A minibinder for a fungal serine hydrolase-domain protein

The surface this binder covers is a largely hydrophobic stretch of strand, loop and helix on a serine hydrolase-domain-containing protein from Sordariomycetes fungi. The structures and binding effects described here are computed, and only experiments could confirm them.

Target sequence: MAEANAPPPATATAGESEAQQQQQQQPGEESDEPVIDGVVGFSQGGSMAAMLAAAMEIETMGQGLRPPPPEHAAWVSAVRRANSRRPLKFAVVYSGFYAPPEDLRWLYEPAKIATPTLHFIGSLDTVVDETRSQALVDRCQDPLVIVHPGGHYVPISKEWVMPLVGFIRKCVEGNV

Starting binder, 64 residues: SYELVEYNPEETEKERSLEIILENEDGDKIVILMKVRKSDGRESSFIMLFPRLNGRTYSLYFKF

Folding the sequences together gives this model.
């Protein structure tokens, strides 16, 4: 009954529906919410993935991170509660870039994003050039950067997937 | 540790996709399914979340 928080992403490539997580069935009762381990994003979604990682850690990363401004505290708290106040274990960014709206710059500065990040950058990418992607990498405390000889796309051949697999495995298991 | 047990890349004129599954000794799985539509030679932006429930990780995909 309360399992609607994992919409079926594979049901429809045409189902670009908003995947709103169903809330618990009873007011005030604890629901069995999933634990969100990580995020992957491409292009603008890659930049959003980094922002989400930063928001998820802002209150638990006192050193080096500023508390959210008062006007943002409510939504940051809500985002943190959605994951039981746990930060993400990883963020993977394909062709991401650093261009926060001025109102959200506090997510990236002065403290770097502490969540482990993996960045894929296409050396022939003419939509998001390498300098823009590097600017986002520079805002991450523990980045891993993979440059592939392609353009603006997600590389899916095994050579580029195996680093993804290794990174996720390390992030999910490697803290033990 | 988690091992790669499924690797299914696919690319057509209209879509680039990747399905991979990692599984550990206890049968826990991490499922990664990326599907990117191509339109006029462009691939759409997306973000994907990976919730874990009962030892299984799912994919929540948002395109924009």
């Amino acid at each position: 009954m309360a399992e609607a928080n994992a919409p079926p992403p594979a049901t429809a490539t045409a189902g670009e529906s908003e995947a709103q997580q169903q809330q618990q069935q009873q007011p005030g009762e604890e629901s069995d919410e999933p634990v969100i381990d990580g995020v992957v994003g491409f292009s603008q979604g890659g930049s959003m993935a980094a922002m989400l990682a930063a928001a998820m850690e802002i209150e638990t990363m006192g050193q080096g991170l500023r508390p959210p401004p008062p006007e943002h505290a409510a939504w940051v708290s809500a985002v943190r509660r959605a994951n039981s106040r746990r930060p993400l274990k990883f963020a993977v960014v394909y062709s991401g870039f650093y261009a926060p709206p001025e109102d959200l710059r506090w997510l990236y500065e002065p403290a770097k994003i502490a969540t482990p990040t993996l960045h894929f950058i296409g050396s022939l990418d003419t939509v998001v050039d390498e300098t823009r992607s590097q600017a986002l990498v520079d805002r991450c405390q523990d980045p891993l950067v993979i440059v592939h000889p392609g353009g603006h796309y997600v590389p899916i051949s095994k050579e580029w997937v195996m680093p993804l697999v290794g990174f996720i495995r390390k992030c999910v298991e490697g803290n033990v | 540790s988690y091992e790669l047990v499924e690797y299914n890349p696919e690319e057509t004129e209209k879509e680039r996709s990747l399905e991979i599954i990692l599984e550990n000794e206890d049968g826990d799985k991490i499922v990664i399914l990326m599907k990117v539509r191509k339109s006029d030679g462009r691939e759409s932006s997306f973000i994907m979340l990976f919730p874990r429930l009962n030892g299984r990780t799912y994919s929540l995909y948002f395109k924009f």

The binder's fourth strand pairs backbone to backbone with the target between Val35 and Phe42, while its first two strands lie against the loop and helix running from target Tyr153 to Glu173. Each trial changes the binder and is compared with the working design, the best so far.

The first trial puts arginine in place of Lys35, which has no steady contact, and isoleucine in place of Pro51, which grazes target Val35 and Ile36. The predicted grip tightens, and both changes stay. Ile51 packs against target Pro34, and binder Ser45 gains hydrogen bonds to the target's backbone. Isoleucine may suit the pairing strand better than proline, though neither change is tested alone.

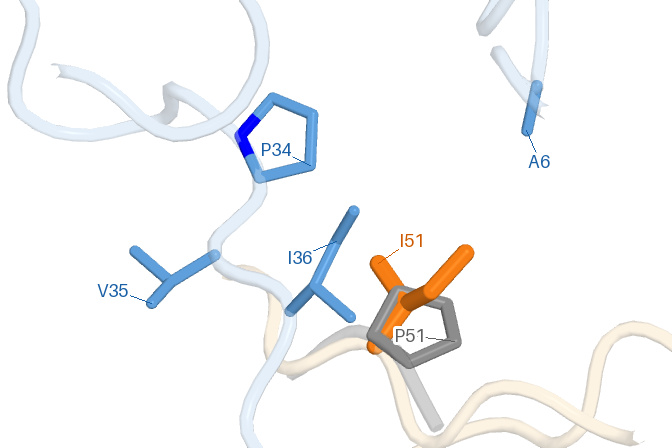
Isoleucine in place of Pro51 near target Pro34, Val35 and Ile36, with the old side chain gray, the new one orange and target residues blue. Only one of the repeated predictions is pictured each time, with dashes for its possible hydrogen bonds; a bond that most other predictions lack is treated as absent in the text.

Next come tryptophan in place of Tyr7, glutamine in place of Leu22 and alanine in place of Gly41. Tyr7 hydrogen-bonds to the backbone of target Ile156 and Lys158, Leu22 rests on target Val165, and Gly41 has no steady partner. Introducing these sharply lowers predicted affinity. No reliable pose emerges, but losing the tyrosine hydroxyl and making a hydrophobic contact polar are plausible costs.

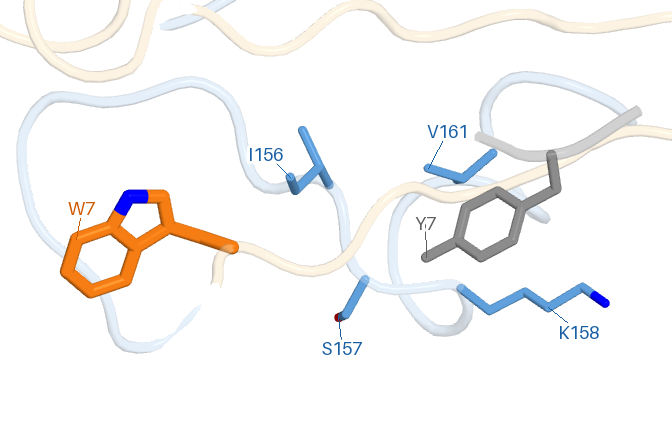
Tryptophan in place of Tyr7, overlaid on the earlier pose beside target Ile156, Lys158 and Val161.

Another trial puts lysine in place of Glu3, glutamine in place of Ile20, methionine in place of Arg52 and proline in place of Phe62. Glu3 and Arg52 form salt bridges with target Arg169 and Asp37 respectively, Ile20 touches target Val161, and Phe62 lacks steady contact. In this binder, the set greatly reduces predicted binding. The pose is uncertain, though giving up those charge pairs could contribute.

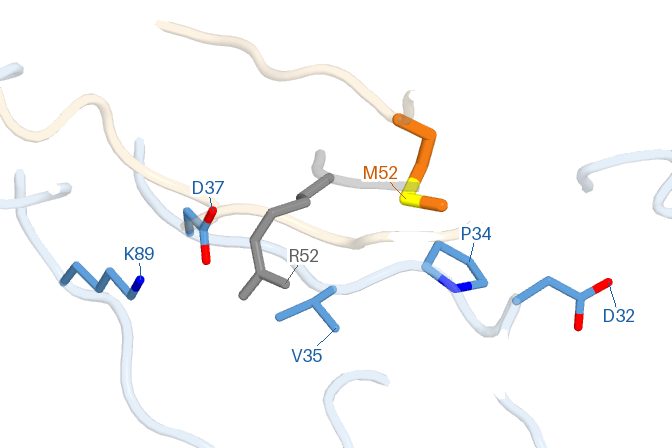
Methionine in place of Arg52, overlaid on the earlier pose near target Val35, Asp37 and Lys89.

Then come leucine in place of Tyr7, phenylalanine in place of Met34, serine in place of Leu49 and valine in place of Ile51. Besides Tyr7's contacts, these positions cover target Val154, Ile36, Val39 and Pro34. The modelled grip loosens greatly, with no dependable pose. Serine is probably a poor partner for the hydrophobic Ile36 and Val39, but the blame cannot be apportioned.

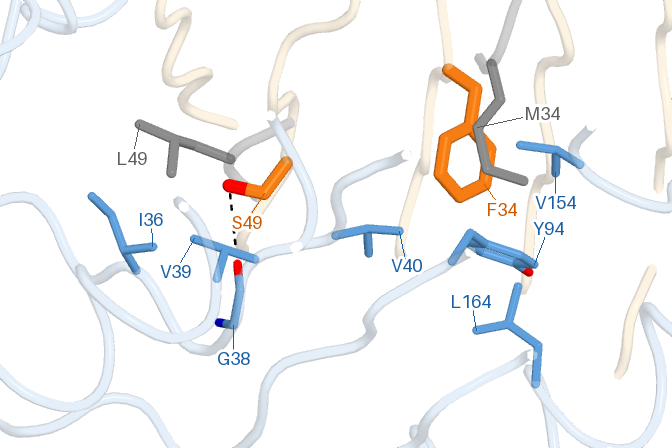
Phenylalanine in place of Met34 and serine in place of Leu49, near target Ile36, Val39 and Val154.

Leucine in place of Tyr7 returns, with valine in place of both Leu49 and Leu53, the latter lying against target Asp32 and Pro34. Introducing them lowers predicted affinity substantially. The binder shifts, Val49 loses target Val39, and Val53 keeps only Pro34. Leu7 still touches target Val161 but has no hydroxyl to bond with the backbone, a likely handicap.

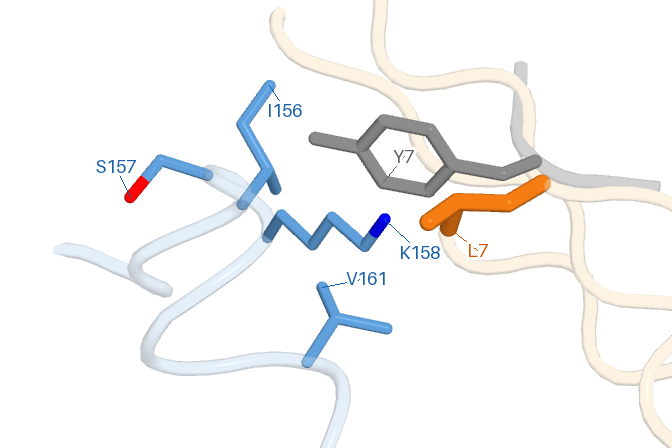
Leucine in place of Tyr7, beside target Ile156, Lys158 and Val161.

The next variant has tryptophan in place of both Ser17, which brushes target Ile156, and Leu18, which packs against target Ile156 and Val161. In this binder, the pair strongly reduces predicted binding. Trp18 reaches target Leu164, but binder Pro9 and Met34 lose contacts, suggesting that the extra bulk displaces neighbors.

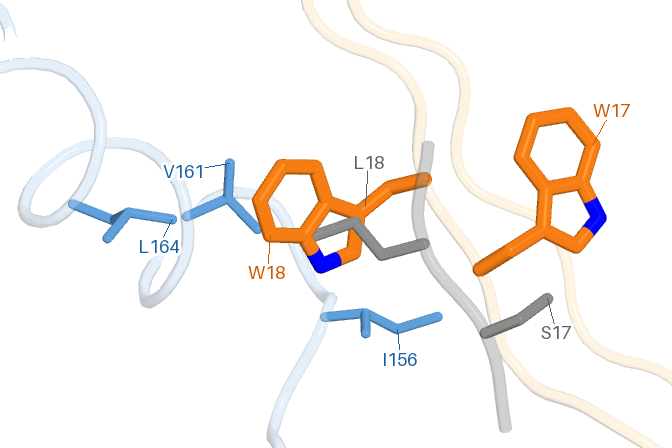
Tryptophan in place of Ser17 and Leu18, near target Ile156, Val161 and Leu164.

Now come arginine in place of Asp28, leucine in place of Phe50 and valine in place of Phe64. Asp28 has no steady partner, Phe50 spans target Gly38 to Val40, Phe90 and Ile168, and Phe64 covers target Gln44, Gly45 and Met48. The predicted grip tightens, and all three join the working design. Leu50 keeps its backbone bonds and its packing with Gly38 and Phe90, Val64 keeps Met48, and Arg28 finds no steady contact. Smaller side chains may seat more easily, though the contacts offer no clear explanation.

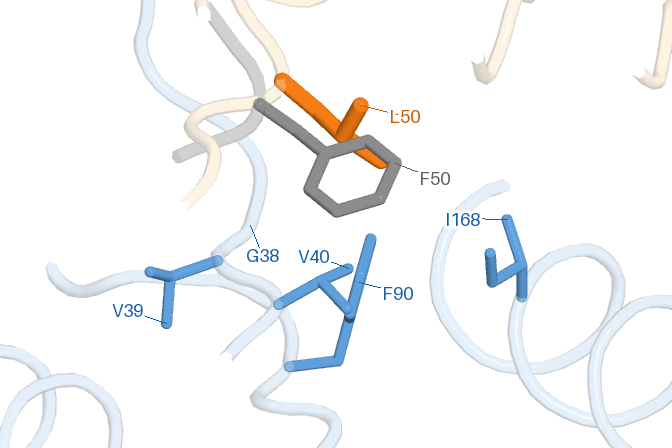
Leucine in place of Phe50, near target Gly38, Val40, Phe90 and Ile168.

A further trial puts phenylalanine in place of Tyr2, aspartate in place of both Glu3 and Glu43, and methionine in place of Leu50. Tyr2 rests on target Val172 and Glu173, Glu3 pairs with target Arg169, and Glu43 lies against target Phe42 and Tyr153. Introducing these leaves predicted affinity about the same, so they are not kept. Met50 matches leucine's contacts. Asp3 loses the salt bridge and Phe2 loses Val172, perhaps offset by Asp43's new hydrogen bond to the backbone of target Val154.

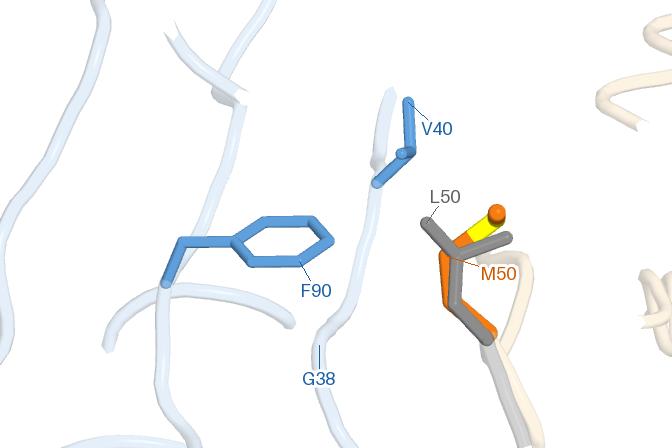
Methionine in place of Leu50 near target Gly38, Val40 and Phe90, with the old binder overlaid on the new pose.

Next are threonine in place of Met48, isoleucine in place of Leu49 and isoleucine in place of Thr57. The old residues respectively touch target Val40, cover target Ile36 and Val39, and skim target Asp37. In this binder, the changes reduce predicted binding. The pose moves, and packing against Val39 and Val40 disappears, perhaps because side chains branching near the backbone lack the reach.

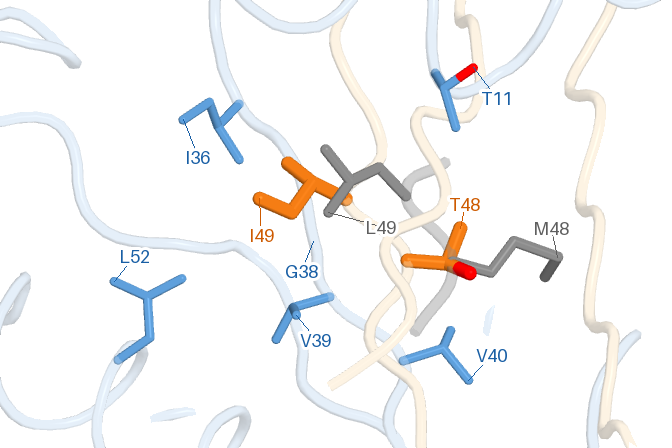
Threonine in place of Met48 and isoleucine in place of Leu49, near target Ile36, Val39 and Val40.

Phenylalanine then goes in place of Glu11, which has no steady contact, Leu18, on target Ile156 and Val161, and Leu50, on target Gly38 and Phe90. The modelled grip loosens markedly. The rings add contacts with target Ile156, Leu164 and Val40, but the binder shifts and its Tyr2, Leu4 and Pro9 lose packing. Crowding is a plausible cause.

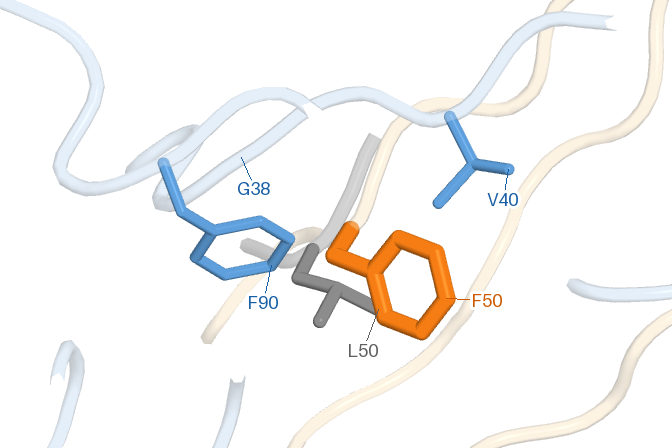
Phenylalanine in place of Leu50 near target Gly38, Val40 and Phe90, with the old binder overlaid on the new pose.

Then come glycine in place of Pro9, aspartate in place of Glu11, and valine in place of both Ser17 and Leu53. Pro9 packs against target Ile156, Ser17 grazes it, Glu11 lacks a steady partner, and Leu53 touches target Pro34. Introducing these raises predicted affinity, and all are carried forward. Gly9, Asp11 and Val17 only brush Ile156, while Val53 and binder Asn54 gain packing with target Asp32. That may help, although Val53 also appeared in an earlier losing combination.

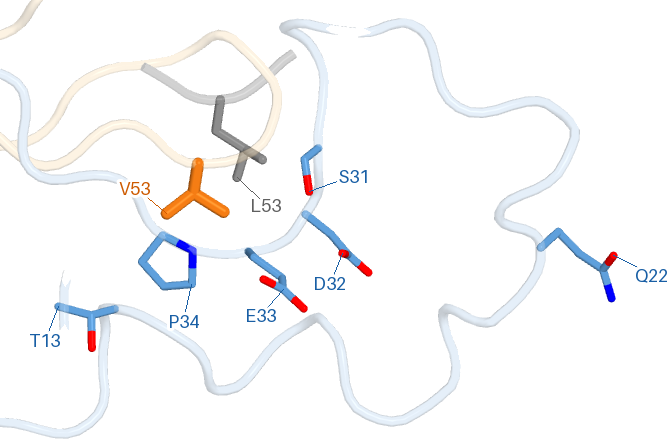
Valine in place of Leu53, beside target Asp32, Glu33 and Pro34.

Another variant carries histidine in place of Glu43, arginine in place of Leu50, isoleucine in place of Leu60 and histidine in place of Tyr61. Glu43 touches target Phe42 and Tyr153, Leu50 touches target Gly38 and Phe90, and the others have no steady contact. In this binder, the combination greatly reduces predicted binding. Arg50 forms a salt bridge with target Asp37, but the pose shifts. A charge beside Phe90 may cost more than the bridge returns.

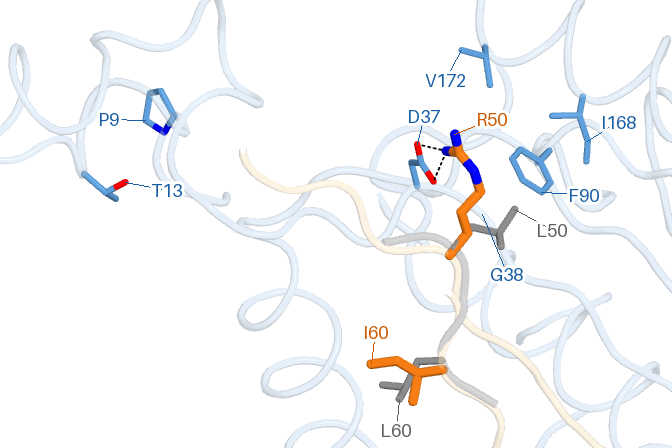
Arginine in place of Leu50 and isoleucine in place of Leu60, with target Asp37, Gly38 and Phe90.

Next come alanine in place of Leu18, aspartate in place of Arg28 and proline in place of Arg42. Leu18 covers target Ile156 and Val161, Arg28 now forms a salt bridge with target Glu30, and Arg42 skims target Val127. The predicted grip loosens. Pro42 packs against Val127, but Ala18 falls short of Val161 and the bridge is gone. Either loss could matter.

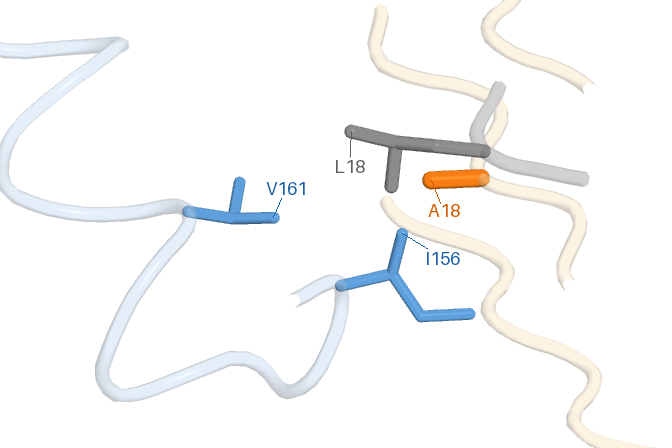
Alanine in place of Leu18, beside target Ile156 and Val161.

The following trial puts histidine in place of Asp11, which brushes target Ile156, tyrosine in place of Leu18, and proline in place of Val64, which touches target Met48. Introducing them sharply lowers predicted affinity. Pro64 adds target Gly45, but Tyr18 loses target Val161 and binder Arg16 loses target Tyr153 and Val154. A ring again seems a poor fit at position 18.

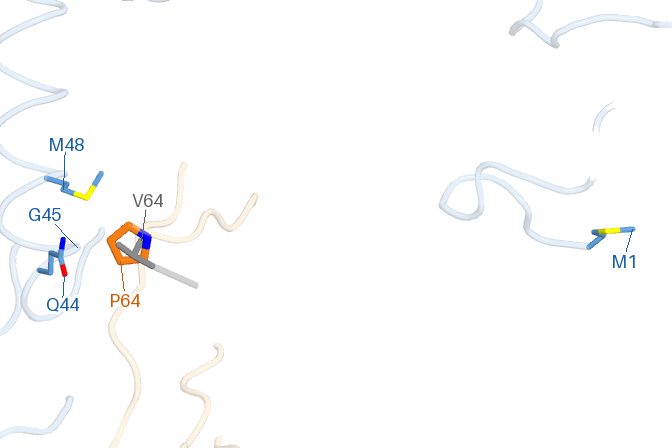
Proline in place of Val64, near target Gln44, Gly45 and Met48.

Then come arginine in place of Tyr7, phenylalanine in place of Leu22 and glycine in place of Val53. The old residues hold the target's Ile156 to Val161 stretch, Val165, and Asp32 and Pro34, respectively. In this binder, the trio strongly reduces predicted binding. Phe22 adds target Ile168 and Arg169, but the pose shifts, Arg7 has no steady contact and Gly53 merely grazes target Glu33. Anchors at both ends of the interface appear to be lost.

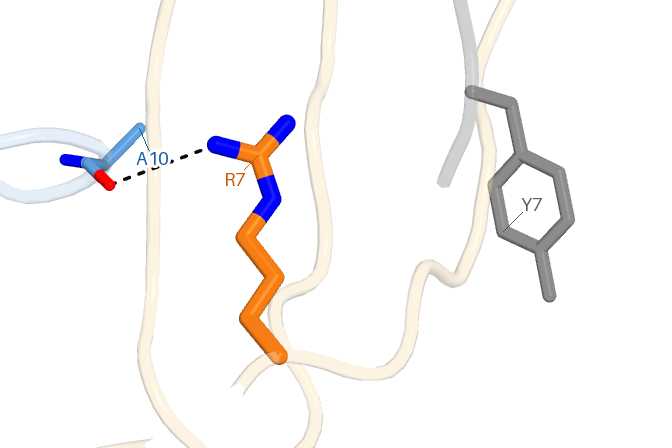
Arginine in place of Tyr7, with target Ala10 drawn and the old binder overlaid on the new pose.

Phenylalanine next goes in place of both Leu50, on target Gly38 and Phe90, and Arg52, paired with target Asp37. Alanine goes in place of Leu60, which has no steady partner. The modelled grip loosens greatly. Phe50 adds target Val39 and Val40, but the binder shifts and Phe52 cannot form the salt bridge, a likely part of the cost.

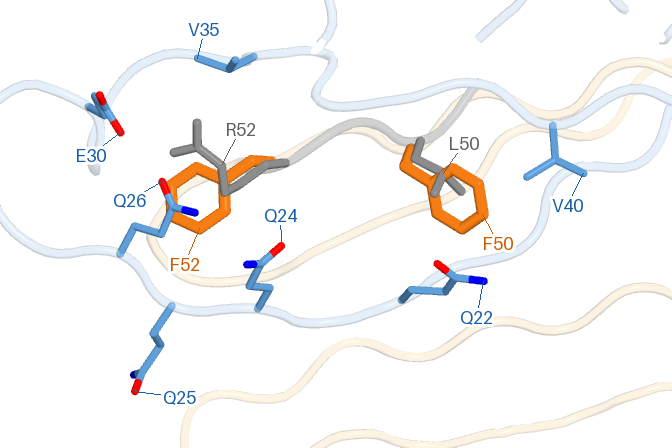
Phenylalanine in place of Leu50 and Arg52, with target Glu30, Val35 and Val40.

The best design overall comes from the eleventh trial and includes the changes from the first and seventh. It is predicted to bind far better than the start, with a confidently modelled interface.

Final binder: SYELVEYNGEDTEKERVLEIILENEDGRKIVILMRVRKSDGRESSFIMLLIRVNGRTYSLYFKV

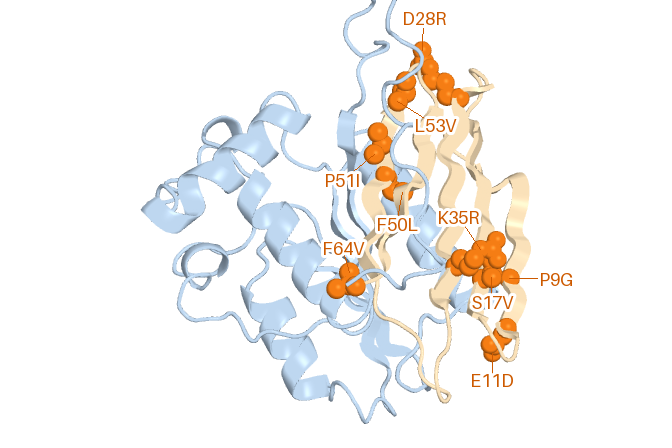
The final complex, with the target pale blue, the binder pale orange and side chains that differ from the start as orange spheres.

Since changes always came in groups, preferences at single positions are inferences. The predictions favor a binder strand that pairs with the target's backbone from Val35 to Phe42, carrying hydrophobic Phe46, Ile47, Met48, Leu49 and Ile51, with Val53 by target Asp32 and Pro34. Binder position 50 suits a flexible nonpolar side chain, leucine or methionine, over a ring or a charge.

On the target's loop and helix, they favor binder Tyr7 for its hydrogen bonds to the backbone, and medium-sized aliphatic Leu18, Ile20 and Leu22 over target Ile156, Val161 and Val165. Binder Arg52 and Arg28 complement target Asp37 and Glu30, while Glu3's bridge to target Arg169 looks more dispensable. The changes to avoid are replacing Tyr7, putting a ring or alanine at position 18, shortening Leu49, and adding bulk that gains local contacts while unseating the rest of the binder.